Editing a minibinder against a Plesiomonas DUF1499 domain-containing protein

The target, a DUF1499 domain-containing protein from Plesiomonas or one domain of it: MSRTIPSSLPGCSNVHAGVSSSDQHKRSYISPLSFSVPPDVVWRALRQLVVNWPRTDVIKDVPGYLKVLSHSRLLRLPDEVEFLLDTHHACICICSVSKVLPYDFGSNRRRIEKLRAALTAQLAQHDAPAP

The starting binder, 72 residues long: GVRELRALYERMYPSNARILTEQLRKLAPSMSPEERKEAAQLIRDMLAEFQRFAERELPKQAAKEAATGVPN

Computed backbone of the complex, before any changes:
Amino acid sequence: MSRTIPSSLPGCSNVHAGVSSSDQHKRSYISPLSFSVPPDVVWRALRQLVVNWPRTDVIKDVPGYLKVLSHSRLLRLPDEVEFLLDTHHACICICSVSKVLPYDFGSNRRRIEKLRAALTAQLAQHDAPAP
Amino acid sequence: GVRELRALYERMYPSNARILTEQLRKLAPSMSPEERKEAAQLIRDMLAEFQRFAERELPKQAAKEAATGVPN
Repeated sequence: MSRTIPSSLPGCSNVHAGVSSSDQHKRSYISPLSFSVPPDVVWRALRQLVVNWPRTDVIKDVPGYLKVLSHSRLLRLPDEVEFLLDTHHACICICSVSKVLPYDFGSNRRRIEKLRAALTAQLAQHDAPAP
Repeated sequence: GVRELRALYERMYPSNARILTEQLRKLAPSMSPEERKEAAQLIRDMLAEFQRFAERELPKQAAKEAATGVPN
């Protein structure tokens, strides 16, 4: 299996149908997933959350890079989501795009913000004392 | 009404409408009755979101067209 990973994630080719932490346009920009725990902790938590998304196929999964194809529940519309670990800046870079719809009406942003919230909650459990 | 709002969506975002219509047509035979009800509600929710967008943006488009005499 290939072990190569990209050095960076792309910006959105269509700013109306995706979000990217590498984008220059405010419409499609989304902040990366910052973390203050060890990188292997955050990466394992991210992988667990993302690979358990419903209707999601893993396209590539190597240390520090994850690419998935996710289909919406009812209309089975494909979205492609990429994550790249940046240990230097203590963040996870993101690109989430609709593969067929020209206008996503914010669905990719909502997906990533929901993930950010779930990851934050899971990492808070990492720091919490045992009950 | 819903019919008029759907027609406006189809006029403003024809590629989205075409893709969504084709996807619904393709998937409808395999949908359970519950899934069909949920899909109908999804479409109503999408049109409601579009209506909120149109209420913000259509007055801007009409003002711009009146000022220039050219449709956007």

The target's site consists mostly of loops, with a leucine patch (L74, L75, L77) and a hydrophobic, partly aromatic stretch from V100 to F105. The binder's first helix touches both, while its second meets the leucines and target R73. All structures and binding outcomes here are computed predictions, not measurements. Each candidate is compared with the baseline, the best design so far.

1. Does E38K leave binding unchanged? No, predicted binding goes down. Binder E38, in the second helix, forms a salt bridge with target R73, whereas the lysine candidate cannot be placed reliably on the target. Reversing the charge probably turns an attraction into a repulsion.

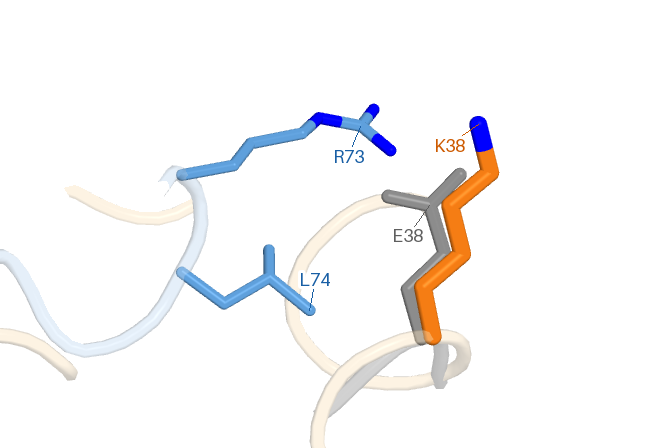
E38K laid onto the baseline pose near target R73 and L74, with the old side chain gray, the new one orange and target residues blue. Each close-up shows one of several predicted models, with close polar atoms joined by dashes; the text follows the consensus of the predictions, so the two can differ.

2. Does the Q23E candidate bind more tightly than the baseline? No, modelled binding is far weaker. Binder Q23, in the first helix, rests against target L75 and L77 and hydrogen-bonds to the L75 backbone. With glutamate, no dependable pose emerges, plausibly because it lacks the amide's hydrogen-bond donor and brings a charge among leucines.

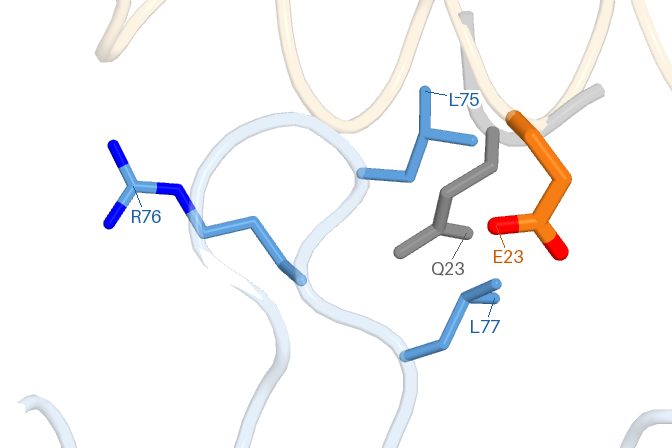
Q23E laid onto the baseline pose, with target L75, R76 and L77.

3. How would binding shift if the binder took on L27Q? It is predicted to weaken sharply. Binder L27, in the first helix, lies against target L75 and R76. The candidate's placement is uncertain, but a polar amide is probably a poor replacement for that nonpolar contact.

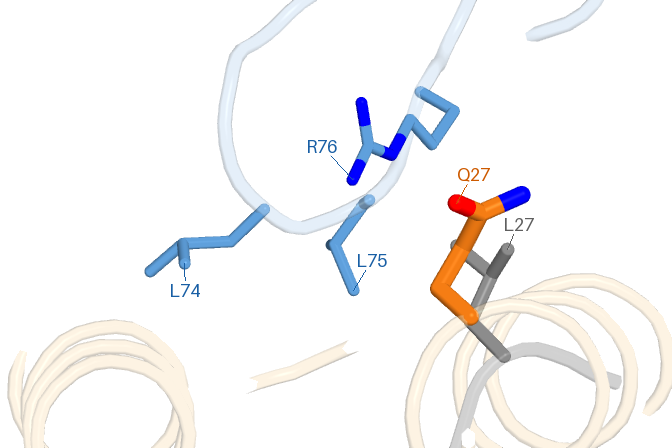
L27Q laid onto the baseline pose, with target L74, L75 and R76.

4. What does L24H do to binding? It greatly strengthens predicted binding and enters the baseline. In the first helix, leucine sits against target L75, which histidine only grazes. Elsewhere, binder M12 gains target H16 and Y103, and binder N16 gains target P102, while binder Y9 and Y13 leave target F105 and Y13 also leaves target Y103. The helix may be settling differently, since histidine's own contact does not explain the gain.

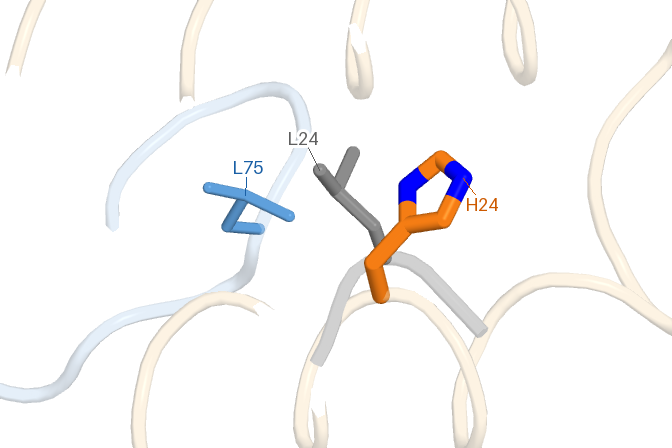
L24H beside target L75.

5. Does E49R help or harm binding? It harms predicted binding badly. Both side chains touch target F105 from the second helix, but arginine puts a positive charge near target R110, and binder E57 loses its salt bridge with target R27. Repulsion and the lost bridge may both contribute.

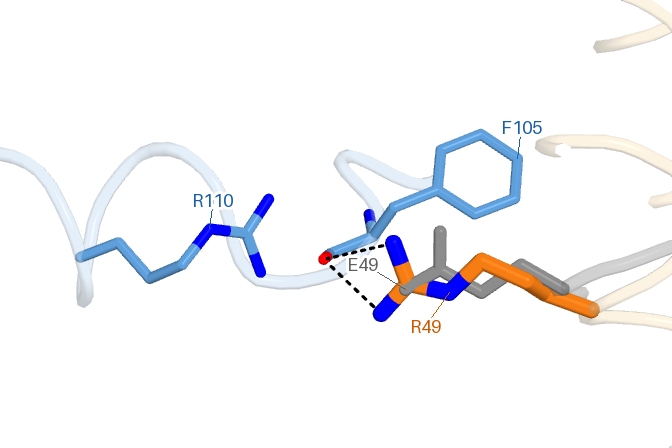
E49R with target F105 and R110.

6. Does L8K leave binding unchanged? Yes, predicted binding is about the same, and the baseline keeps leucine. Either side chain at this first-helix position only brushes target H16, so there is probably little to gain or lose.

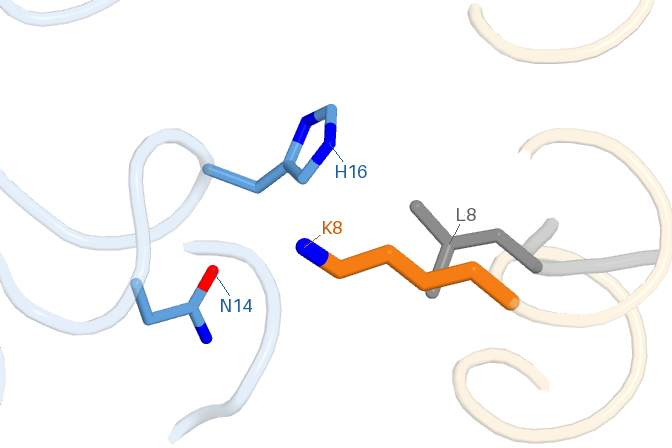
L8K near target N14 and H16.

7. Does the L27V candidate bind more tightly than the baseline? No, computed binding is weaker. Valine still meets target L75 and R76, and binder Q23, H24 and M31 gain contacts on the leucine patch. Those additions do not account for a loss, but this result and L27Q together suggest that both leucine's shape and its nonpolar character matter.

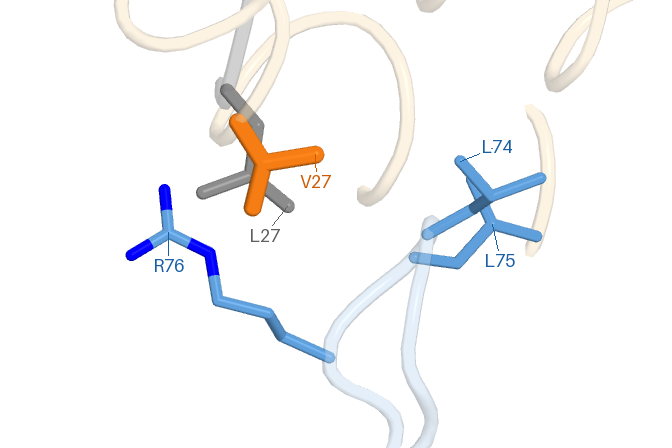
L27V with target L74, L75 and R76.

8. How would binding shift with L20W? It is expected to weaken greatly. In the first helix, leucine touches target L77 and L101, while tryptophan reaches target L75, L101 and F105. Other contacts appear, but binder N16, L42 and F53 lose target F105, L75 and H16, respectively. The bulky ring may disturb the fit of both helices.

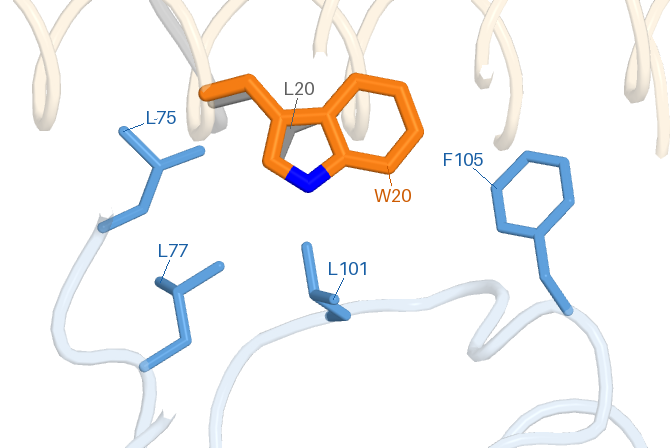
L20W among target L75, L77, L101 and F105.

9. What does M46R do to binding? It strengthens modelled binding and is carried forward. Like methionine, arginine lies against target F105 from the second helix, although its charge sits near target R110. Binder L20 trades target L77 for F105, and binder L42 loses target L75. Arginine can pair well with an aromatic ring, which might outweigh the repulsion here. E49R has the same neighbors and fares badly, so the contacts alone do not settle the reason.

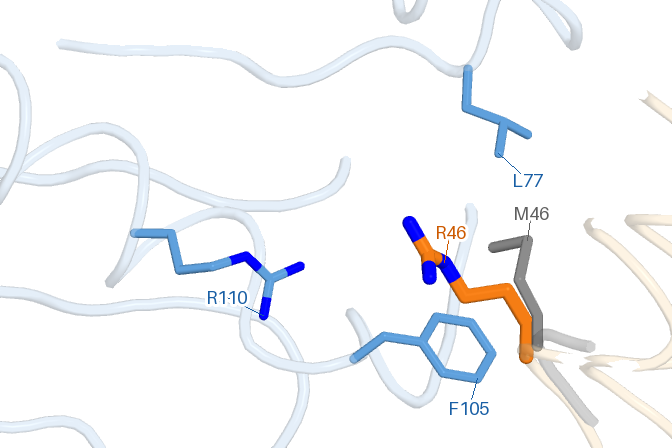
M46R with target L77, F105 and R110.

10. Does L8K help or harm binding on this new baseline? Neither, really, according to the prediction, and it is left out. Lysine, like leucine, again makes only glancing contact with target H16, as befits a position at the interface's edge.

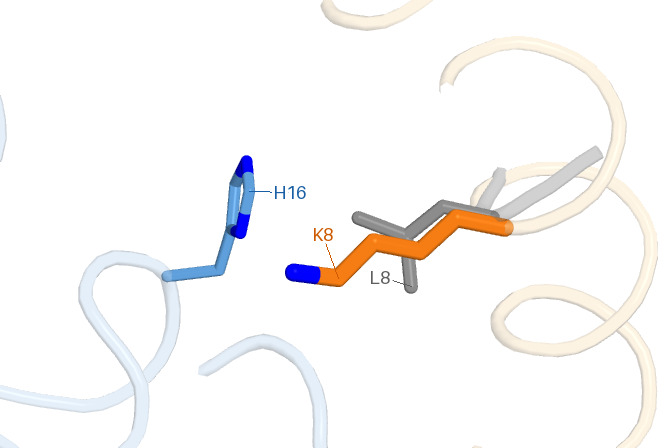
L8K beside target H16.

11. Does M12Q leave binding unchanged? No, predicted binding falls steeply. From the first helix, methionine spans target H16, P102 and Y103, of which glutamine keeps only P102. Binder L8 and F50 gain contacts, but binder Y9 and F53 lose target H16, and binder L42 loses target L74. A flexible nonpolar chain seems to suit this cluster of rings better than an amide.

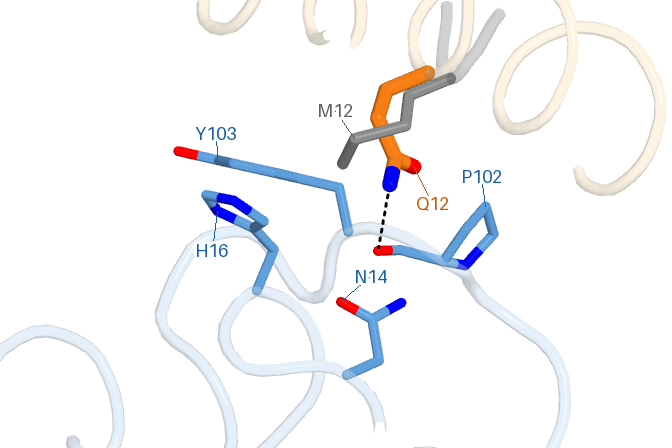
M12Q with target N14, H16, P102 and Y103.

12. Does the L47I candidate bind more tightly than the baseline? No, computed binding is much weaker. Leucine, in the second helix, only skims target F105, and isoleucine has no lasting target contact. Binder Y9 also loses target H16. These small changes hardly explain so large a drop, though branching nearer the backbone might alter how the helix packs.

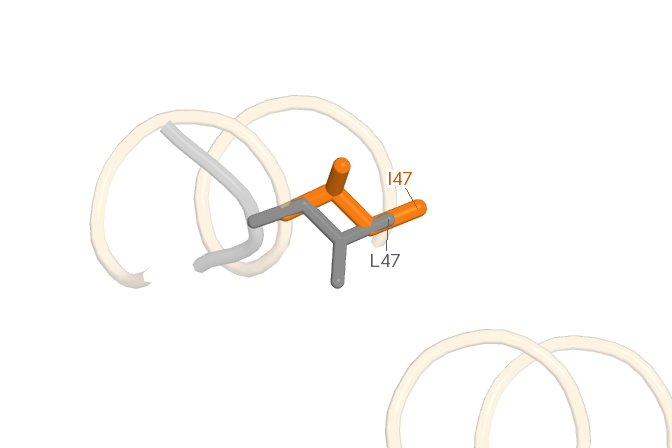
L47I, with no target residue close enough to be drawn.

13. How would binding shift if the binder took on F53M? It is predicted to stay about level, so phenylalanine remains. In the second helix, the ring touches target H16, R27 and Y103, while methionine keeps just Y103. Binder A39 gains target L74 and binder Y9 loses target H16. A nonpolar contact with target Y103 may be enough here.

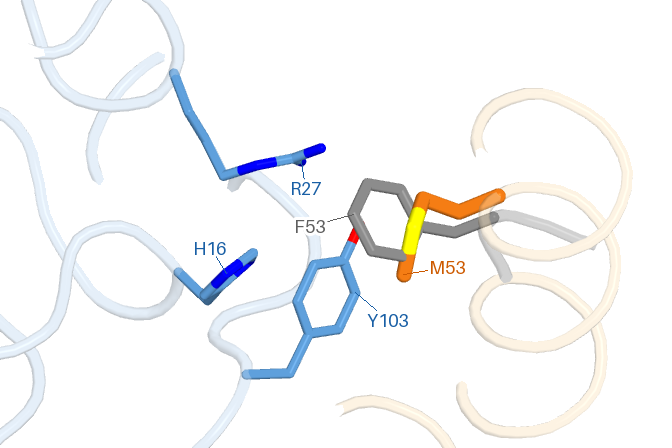
F53M with target H16, R27 and Y103.

14. What does N16L do to binding? It strengthens predicted binding and joins the baseline. Asparagine, in the first helix, touches target P102 and Y103; leucine keeps both and adds target F105. Binder I19 and L20 lose target L101, and L20 also loses target F105. Covering the target's rings with a nonpolar side chain apparently outweighs those losses.

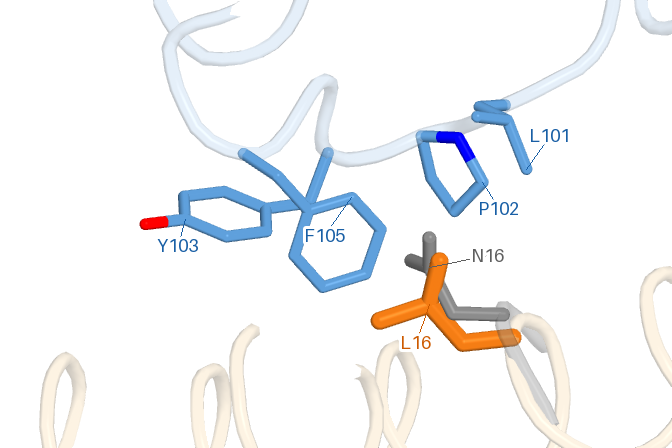
N16L among target L101, P102, Y103 and F105.

15. Does F50D help or harm binding? It harms modelled binding severely. Binder F50, in the second helix, rests on target Y103, and the aspartate candidate has no trustworthy pose. A short, charged side chain probably gives up the ring's packing and is costly to shield from water.

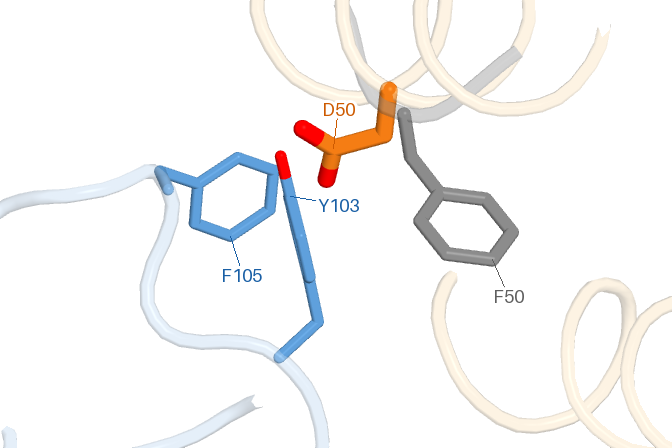
F50D laid onto the baseline pose, with target Y103 and F105.

16. Does L16Q leave binding unchanged? No, computed binding goes down. Glutamine keeps leucine's contacts with target P102, Y103 and F105 and adds a hydrogen bond to the Y103 backbone, while binder I19 and L20 regain target L101. Leucine outperforms both amides tried here, which suggests that a hydrogen bond does not repay the cost of burying a polar group at this spot.

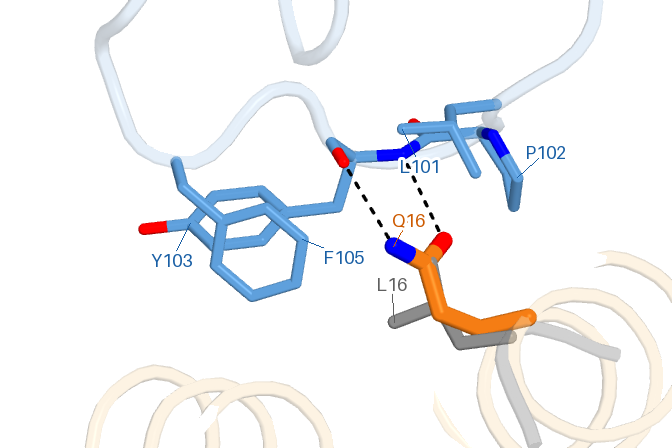
L16Q among target L101, P102, Y103 and F105.

17. Does the A39S candidate bind more tightly than the baseline? No, predicted binding is essentially unchanged, and alanine stays. Both small side chains scarcely reach target L74 and L75 from the second helix. Binder L42 loses target L74, at no evident cost.

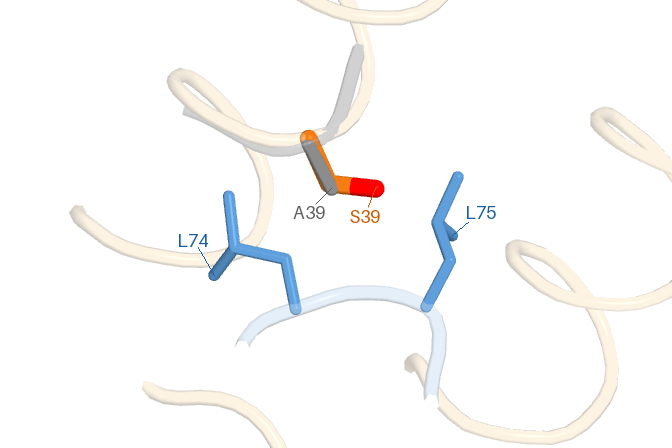
A39S near target L74 and L75.

18. How would binding shift with L20M? It is expected to hold steady, and the edit is not kept. In this baseline, leucine only grazes target L75, L77 and L101. Methionine settles against target L75, and binder I19 regains target L101. The position seems to accept a flexible nonpolar chain more readily than the bulky tryptophan tried earlier.

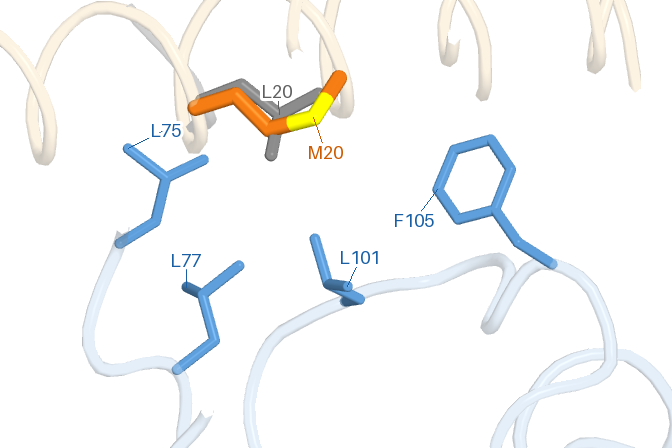
L20M among target L75, L77, L101 and F105.

19. What does F50L do to binding? It weakens predicted binding. Leucine still touches target Y103, but binder M12 and L16 lose that residue, and binder Y9 loses its hydrogen bond to target H16. The drop is smaller than with aspartate, suggesting that nonpolar character helps but the ring better supports the surrounding contacts.

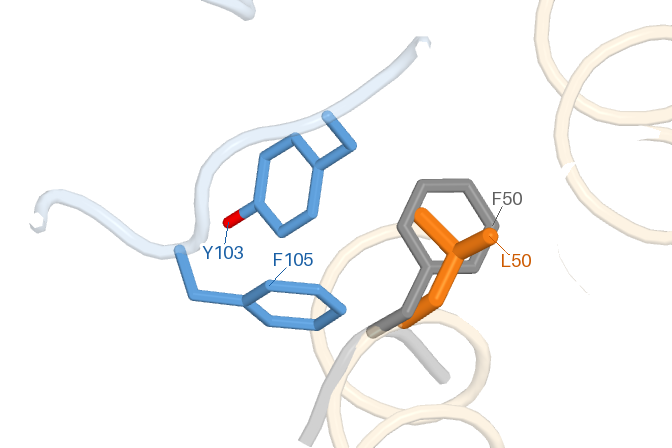
F50L with target Y103 and F105.

The best design carries L24H/M46R/N16L and is predicted to bind far better than the start, with a confidently modelled interface.

Its sequence: GVRELRALYERMYPSLARILTEQHRKLAPSMSPEERKEAAQLIRDRLAEFQRFAERELPKQAAKEAATGVPN

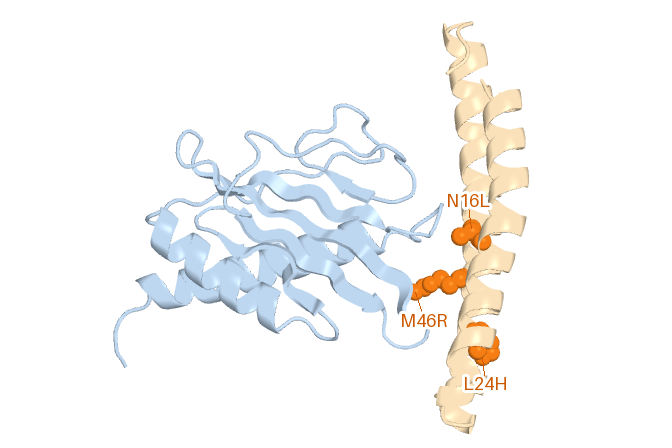
The final complex, with the target pale blue, the binder pale orange and the side chains changed by L24H/M46R/N16L as orange spheres.

The predictions favor nonpolar cover for the target's P102, Y103 and F105, supplied by methionine at binder position 12, leucine at 16 and phenylalanine at 50. At the leucine patch, they favor binder Q23 for its hydrogen bond to the target backbone, L27 for its fit, and an acidic E38 facing target R73. They also prefer binder H24, R46 and L47, for reasons the contacts leave unclear. Binder positions 8, 39 and 53 tolerate the edits tried, and position 20 accepts methionine.

The predictions argue against polar replacements at binder positions 12, 16 and 27, negative charge at 23 or 50, smaller side chains at 27 or 50, tryptophan at 20, and positive charge at 38 or 49.